# Shaping a minibinder for a Hahella antiterminator

The target is a transcriptional antiterminator from Hahella, or possibly one domain of it: MTSDYKPITCDRHDFLEIACLYHYDITIETIDEQRIRGQAVTTRTLADKTEWLVYKCDDSTRQIHLDRIKAITPLAPMARFQRQNIN

The starting design is a 90-residue minibinder: SEKERLKRELEEEIERVKREGLTEEVIKAVREVLQALLREVENSPDYPYYRHERALIKRGFVVLEEAKESGDPEELLRVLERIRERLNEQ

Structure prediction before any mutation:
């Protein structure tokens, strides 16, 4: 098998949708090494085909482009997943 | 269109789960609408731009089987309502 073999794994979009379904408080690690804490709200795909995570931070609704997210980590100990790479 | 028909069927099944609970007939109907939605999403010329919808529908199958075992429709309704919400945004 070559290194470009793709095993059957959970889709990274699945973890984003789980976080939004349960409104998890998460730490968002960005590709430029920032850490953002927020509550996952929803995902959006815009007409230009860009994909965004909508999250709540200090009662403000904010968005982050999925390509900017390195990983998400739910804060709750009973979360359905641990830290997951997105990019 | 097939997408609009499936949106209406999904709404009907959500209300049926709320009203009737998880009878065998309701479980079968929910499974069939999820199967049809998955086919519609995966056969779309815009796939893979429906990755989030596909992920939610696959989650729907998982929570449907969990709800069948537990008798509790709460998680199933959460997923079904999220799928509806996502489809209405398209």
């Amino acid at each position: 098998m070559t290194s470009d073999y793709k095993p059957i794994t959970c889709d990274r979009h699945d973890f984003l949708e789980i976080a939004c379904l349960y409104h998890y408080d998460i730490t968002i690690e960005t590709i430029d090494e920032q850490r953002i804490r927020g509550q996952a709200v929803t995902t959006r795909t815009l007409a230009d085909k860009t994909e965004w995570l909508v999250y709540k931070c200090d009662d403000s609704t904010r968005q982050i482009h999925l390509d900017r997210i390195k990983a998400i980590t739910p804060l709750a100990p009973m979360a359905r997943f641990q830290r997951q790479n997105i990019n | 269109s097939e997408k609009e028909r499936l949106k209406r069927e999904l709404e009907e099944e959500i209300e049926r789960v709320k009203r009737e609970g998880l009878t065998e007939e309701v479980i079968k109907a929910v499974r069939e609408v999820l199967q049809a939605l998955l086919r519609e999403v995966e056969n779309s010329p815009d796939y893979p731009y429906y990755r989030h919808e596909r992920a939610l529908i696959k989650r729907g199958f998982v929570v449907l089987e969990e709800a069948k075992e537990s008798g509790d429709p709460e998680e199933l309704l959460r997923v079904l309502e999220r799928i509806r919400e996502r489809l209405n945004e398209q």

The site on the target includes a helical stretch bearing H13, D14, E17, I18, L21 and Y22, strand residues such as T43 and E51, and the loop residue R80. The binder faces it with helices 3 and 4. None of these binders has been made or tested; all structures and binding effects are computed predictions. Each round makes one substitution in the incumbent, the best design so far.

## Round 1: R86K

Q: Does R86K impair binding to the target?

A: No, predicted binding is left intact. On binder helix 4, arginine hydrogen-bonds to target T43 and T45. Lysine keeps the side-chain and backbone bonds to T43, which may be enough without T45. The incumbent stays.

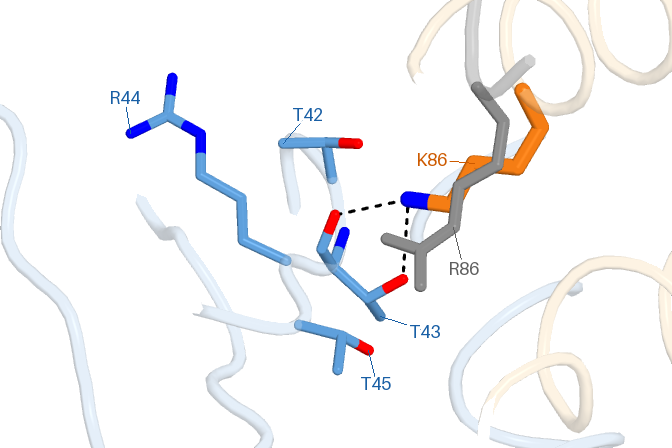
R86K near target T42, T43, R44 and T45, with the old side chain gray, the new one orange and target residues blue. Each close-up shows one of several predicted models, with close polar atoms joined by dashes; only those that persist from model to model count as bonds in the text.

## Round 2: R59F

Q: Compared with the incumbent, does R59F improve binding?

A: Yes, predicted binding improves greatly. The helix 3 arginine sits near target R80, positive against positive. Phenylalanine removes that charge and nestles against target I18, L21, Y22 and R80, probably both relieving repulsion and covering a hydrophobic patch. Nearby, binder K58 gains a salt bridge to target D14. R59F is carried forward.

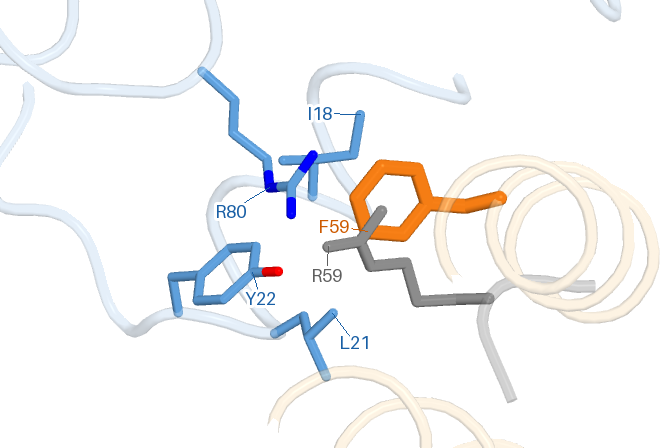
R59F with target I18, L21, Y22 and R80.

## Round 3: E75I

Q: Should E75I be considered a downgrade?

A: Yes, a predicted downgrade. Glutamate on helix 4 hydrogen-bonds to target Y22, whereas isoleucine only rests against it. That contact may be too little to repay the lost bond, and binder R86 also loses its salt bridge to target E17. E75 stays.

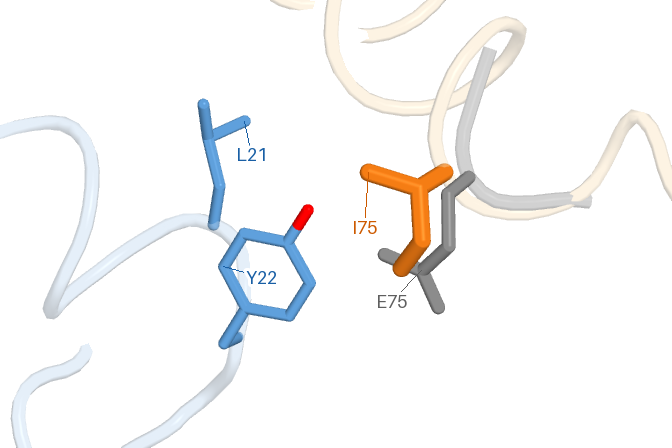
E75I with target L21 and Y22, the old binder overlaid on the new pose.

## Round 4: L56F

Q: Is L56F likely to make the binder stickier?

A: No, it is predicted to be much less sticky. Leucine on helix 3 lies against target E17, and phenylalanine reaches L21 too. However, binder R78 stops packing against target L21 and Y22, and binder R51 leaves target H13, suggesting that the bulky ring unsettles the surrounding fit. L56 stays.

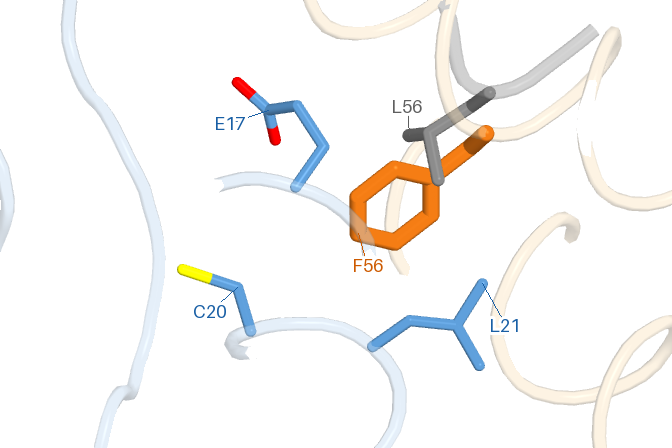
L56F with target E17, C20 and L21.

## Round 5: F61Y

Q: Does F61Y help or hurt?

A: Neither, in the prediction. The helix 3 ring trades contact with target I8 for contact with Y5. One packing partner seems about as good as the other, and F61 is retained.

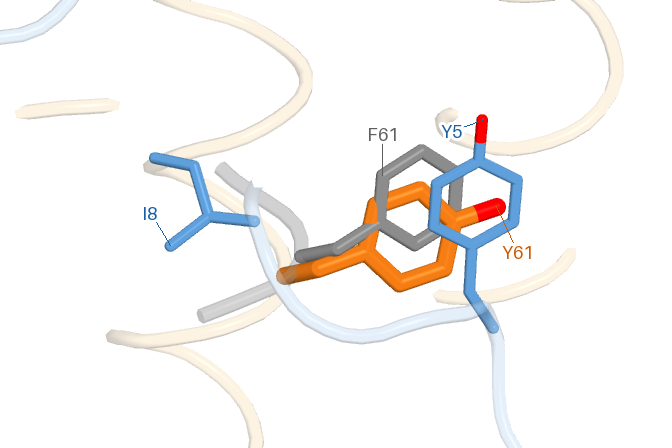
F61Y with target Y5 and I8.

## Round 6: P48K

Q: Judge the P48K variant: does binding drop?

A: No, modelled binding holds steady. Proline on helix 3 only grazes target E51, and lysine finds no lasting partner, so there is apparently little to lose or gain. The incumbent stands.

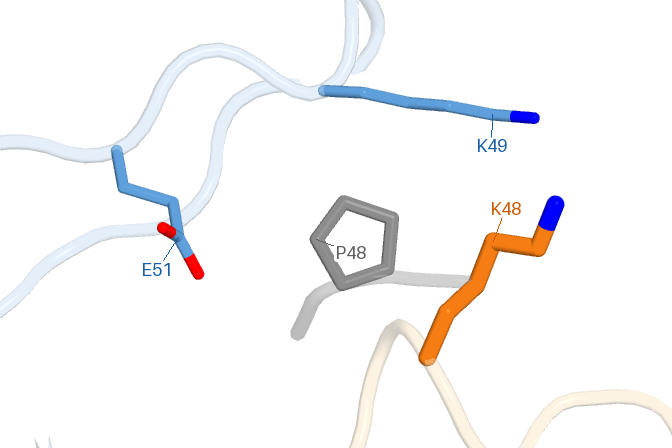
P48K near target K49 and E51.

## Round 7: E66K

Q: Does E66K impair binding?

A: Yes, predicted binding is severely impaired. The helix 3 glutamate forms a salt bridge with target R80. Lysine puts a positive charge there instead, most likely turning attraction into repulsion. E66 stays.

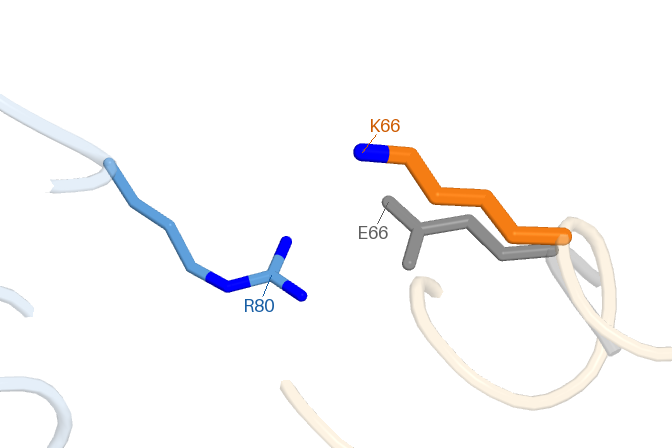
E66K with target R80.

## Round 8: A55D

Q: Does the A55D version bind better than the incumbent?

A: No, predicted binding declines. Alanine on helix 3 fits against target D14 and E17, both acidic. Aspartate touches target C10, H13 and D14, but brings its negative charge up to D14, and binder K58 loses its salt bridge to that residue. Repulsion and crowding are plausible causes. The substitution is dropped.

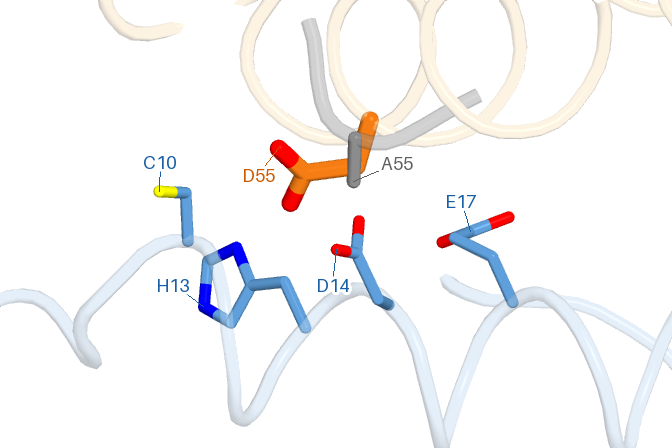
A55D with target C10, H13, D14 and E17.

## Round 9: A55E

Q: Is A55E a downgrade from the incumbent?

A: Yes, a large predicted downgrade. The longer glutamate contacts target D11, H13 and D14, placing its charge near both aspartates, and binder K58 again loses its bridge. Meeting a second like charge may explain why it fares worse than aspartate. A55 stays.

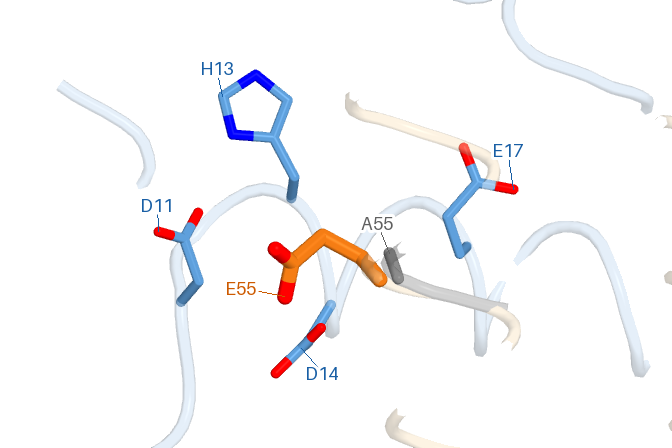
A55E with target D11, H13, D14 and E17.

## Round 10: H52F

Q: Is H52F likely to make the binder stickier?

A: Yes, the prediction is stickier. Histidine on helix 3 packs against target H13, E17 and T43 and hydrogen-bonds to E17 and E51. Phenylalanine gives up those bonds but touches all of these residues, plus target L16 and L66. Reaching the hydrophobic leucines seems to outweigh the polar loss. H52F joins R59F in the incumbent.

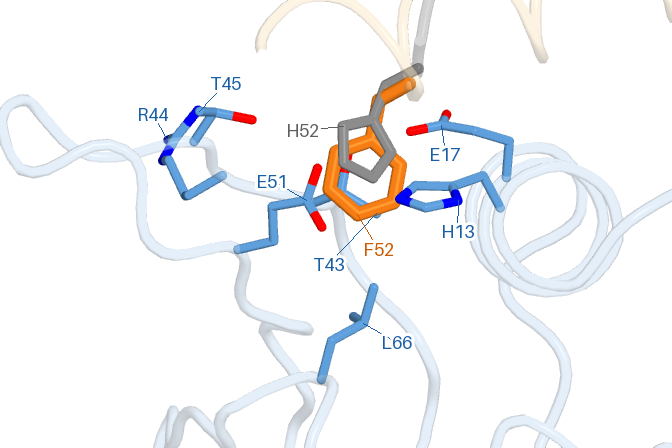
H52F with target H13, E17, T43, R44, T45, E51 and L66.

## Round 11: E89D

Q: Does E89D help or hurt?

A: Neither, by computation. At this end of helix 4, neither acid keeps a stable contact with the target, so shortening the side chain presumably matters little. E89 is retained.

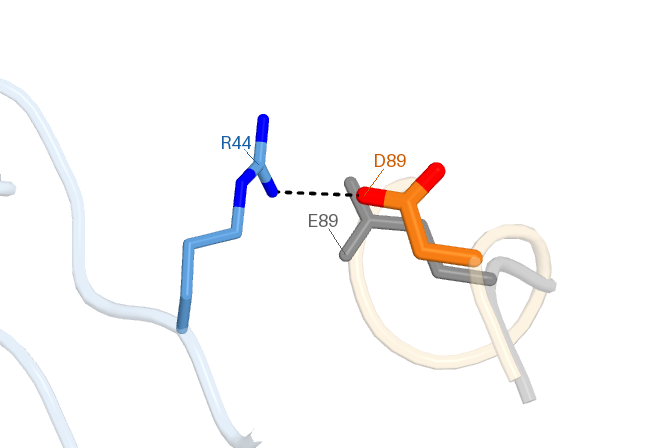
E89D with target R44.

## Round 12: E75F

Q: Judge E75F: does binding drop?

A: No, predicted binding holds steady. Like isoleucine, phenylalanine forfeits the hydrogen bond to target Y22, but it lies against L21 as well as Y22. That broader contact may compensate where isoleucine's cannot. The incumbent keeps E75.

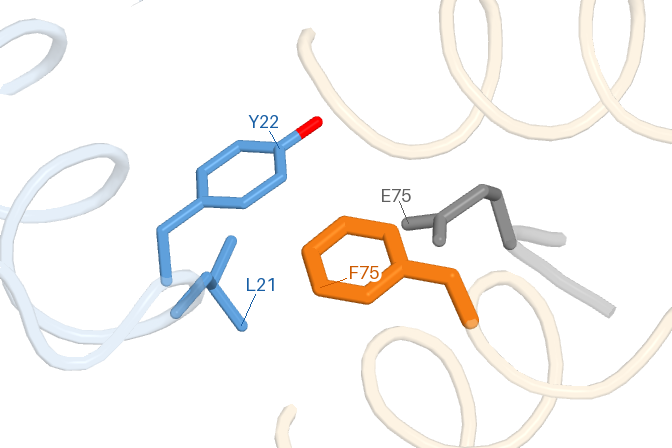
E75F with target L21 and Y22.

## Round 13: F52L

Q: Does F52L impair binding?

A: Yes, modelled binding suffers heavily. Leucine still meets target E17, T43 and L66 but loses H13, L16 and E51, and new salt bridges from binder R54 and K58 to target D11 do not rescue it. Hydrophobicity alone seems insufficient; the pocket probably needs the breadth of a ring. F52 stays.

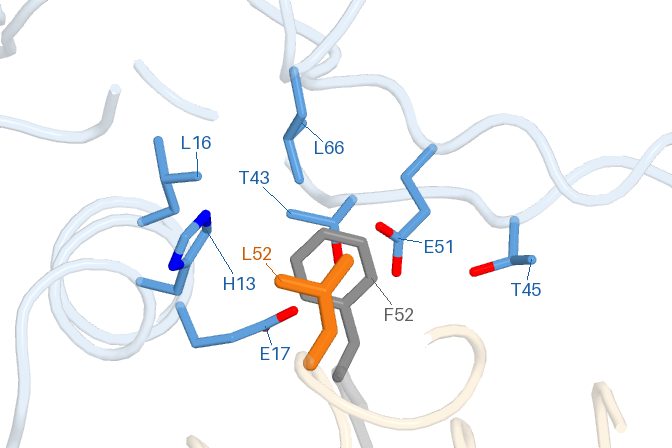
F52L with target H13, L16, E17, T43, T45, E51 and L66.

## Round 14: E75D

Q: Compared with the incumbent, does E75D improve binding?

A: Yes, predicted binding improves. Aspartate keeps glutamate's hydrogen bond to target Y22, packs against that residue and adds a salt bridge to target R80. The shorter side chain appears to place its carboxylate where it can serve both partners, something neither hydrophobic replacement can offer. E75D is carried forward.

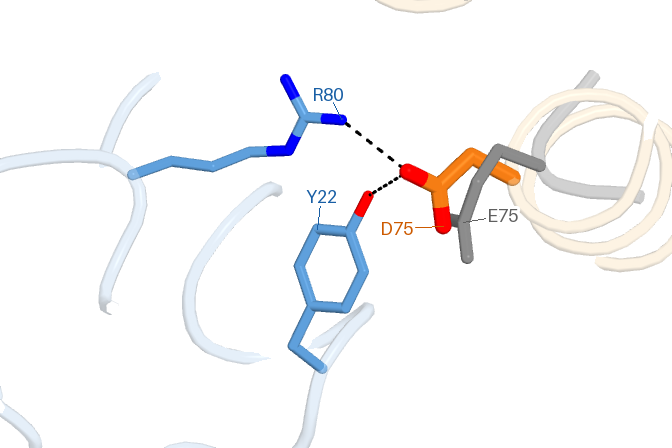
E75D with target Y22 and R80.

## Round 15: R78L

Q: Should R78L count as a downgrade?

A: No, it is predicted to be a lateral move. On helix 4, arginine and leucine both lean on target L21 and Y22, suggesting that arginine contributes through packing more than charge. R78 is retained.

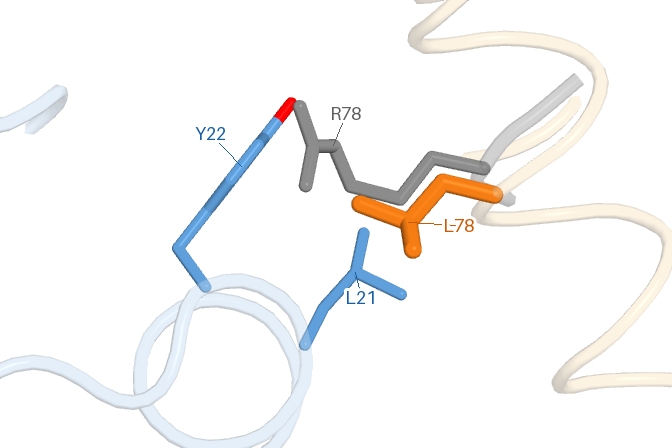
R78L with target L21 and Y22.

## Round 16: K58R

Q: Is K58R likely to make the binder stickier?

A: No, predicted binding is about unchanged. Arginine on helix 3 preserves lysine's salt bridge to target D14, adding contact with I8 and a hydrogen bond to the backbone of T9. The contacts do not explain why these extras bring no gain. K58 stays.

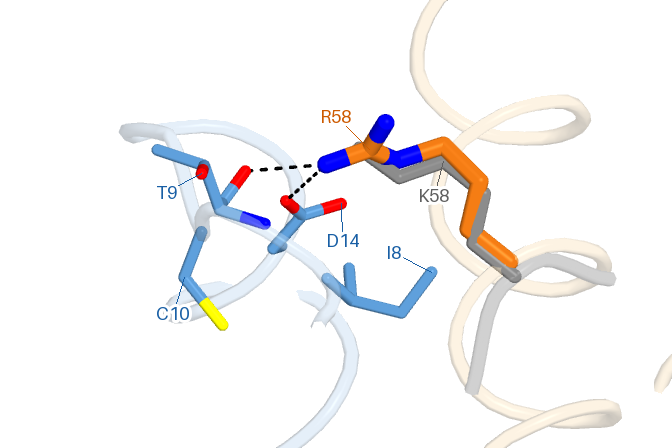
K58R with target I8, T9, C10 and D14.

## Round 17: L56I

Q: Does L56I help or hurt?

A: Neither, as modelled. Leucine rests on target E17, while isoleucine only brushes E17 and L21. Taken with L56F, this suggests that the position tolerates looser contact better than extra bulk. L56 stays.

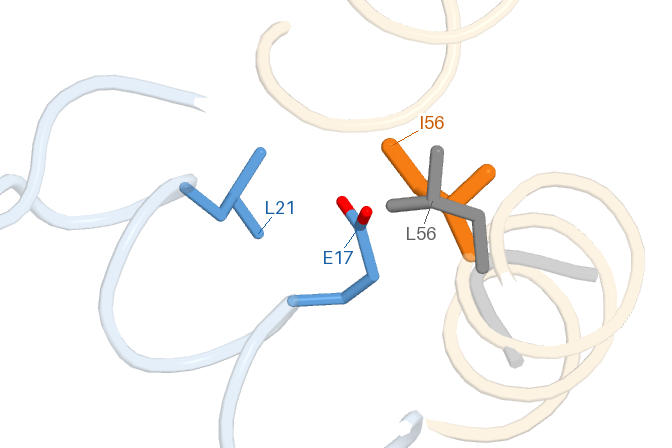
L56I with target E17 and L21.

## The resulting design

The best design overall carries R59F, H52F and E75D. It is predicted to bind far better than the start, with a confidently modelled interface.

Its sequence is: SEKERLKRELEEEIERVKREGLTEEVIKAVREVLQALLREVENSPDYPYYRFERALIKFGFVVLEEAKESGDPEDLLRVLERIRERLNEQ

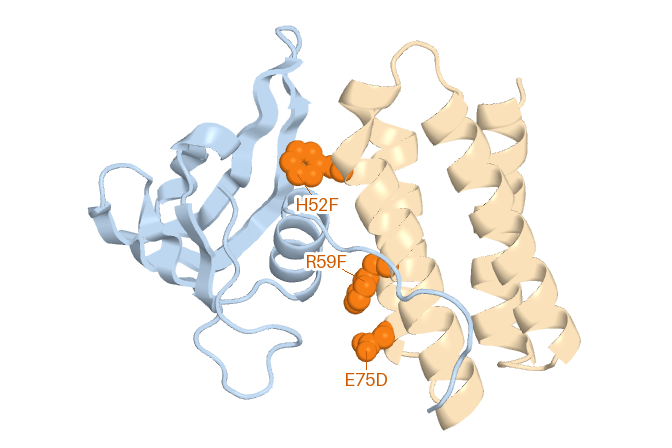
The final complex, with the target pale blue, the binder pale orange and side chains that differ from the start as orange spheres.

## What this target wants

The predictions favor two phenylalanines on binder helix 3. F59 covers target I18, L21 and Y22 beside R80, and F52 fills the pocket lined by target H13, L16, E17, T43, E51 and L66. Around target R80 they favor acids: glutamate at binder position 66 and aspartate at 75, which also hydrogen-bonds to target Y22.

Between the rings, the models prefer alanine to either acid at binder position 55, and leucine or isoleucine to phenylalanine at 56. Supporting positions are more forgiving: lysine or arginine serves at 58 and 86, and arginine or leucine at 78. The substitutions tried at 48, 61 and 89 make little predicted difference.

The predictions argue against positive charge at binder positions 59 and 66 near target R80, negative charge at 55 near target D11 and D14, a bulky ring at 56, leucine at 52 and isoleucine at 75.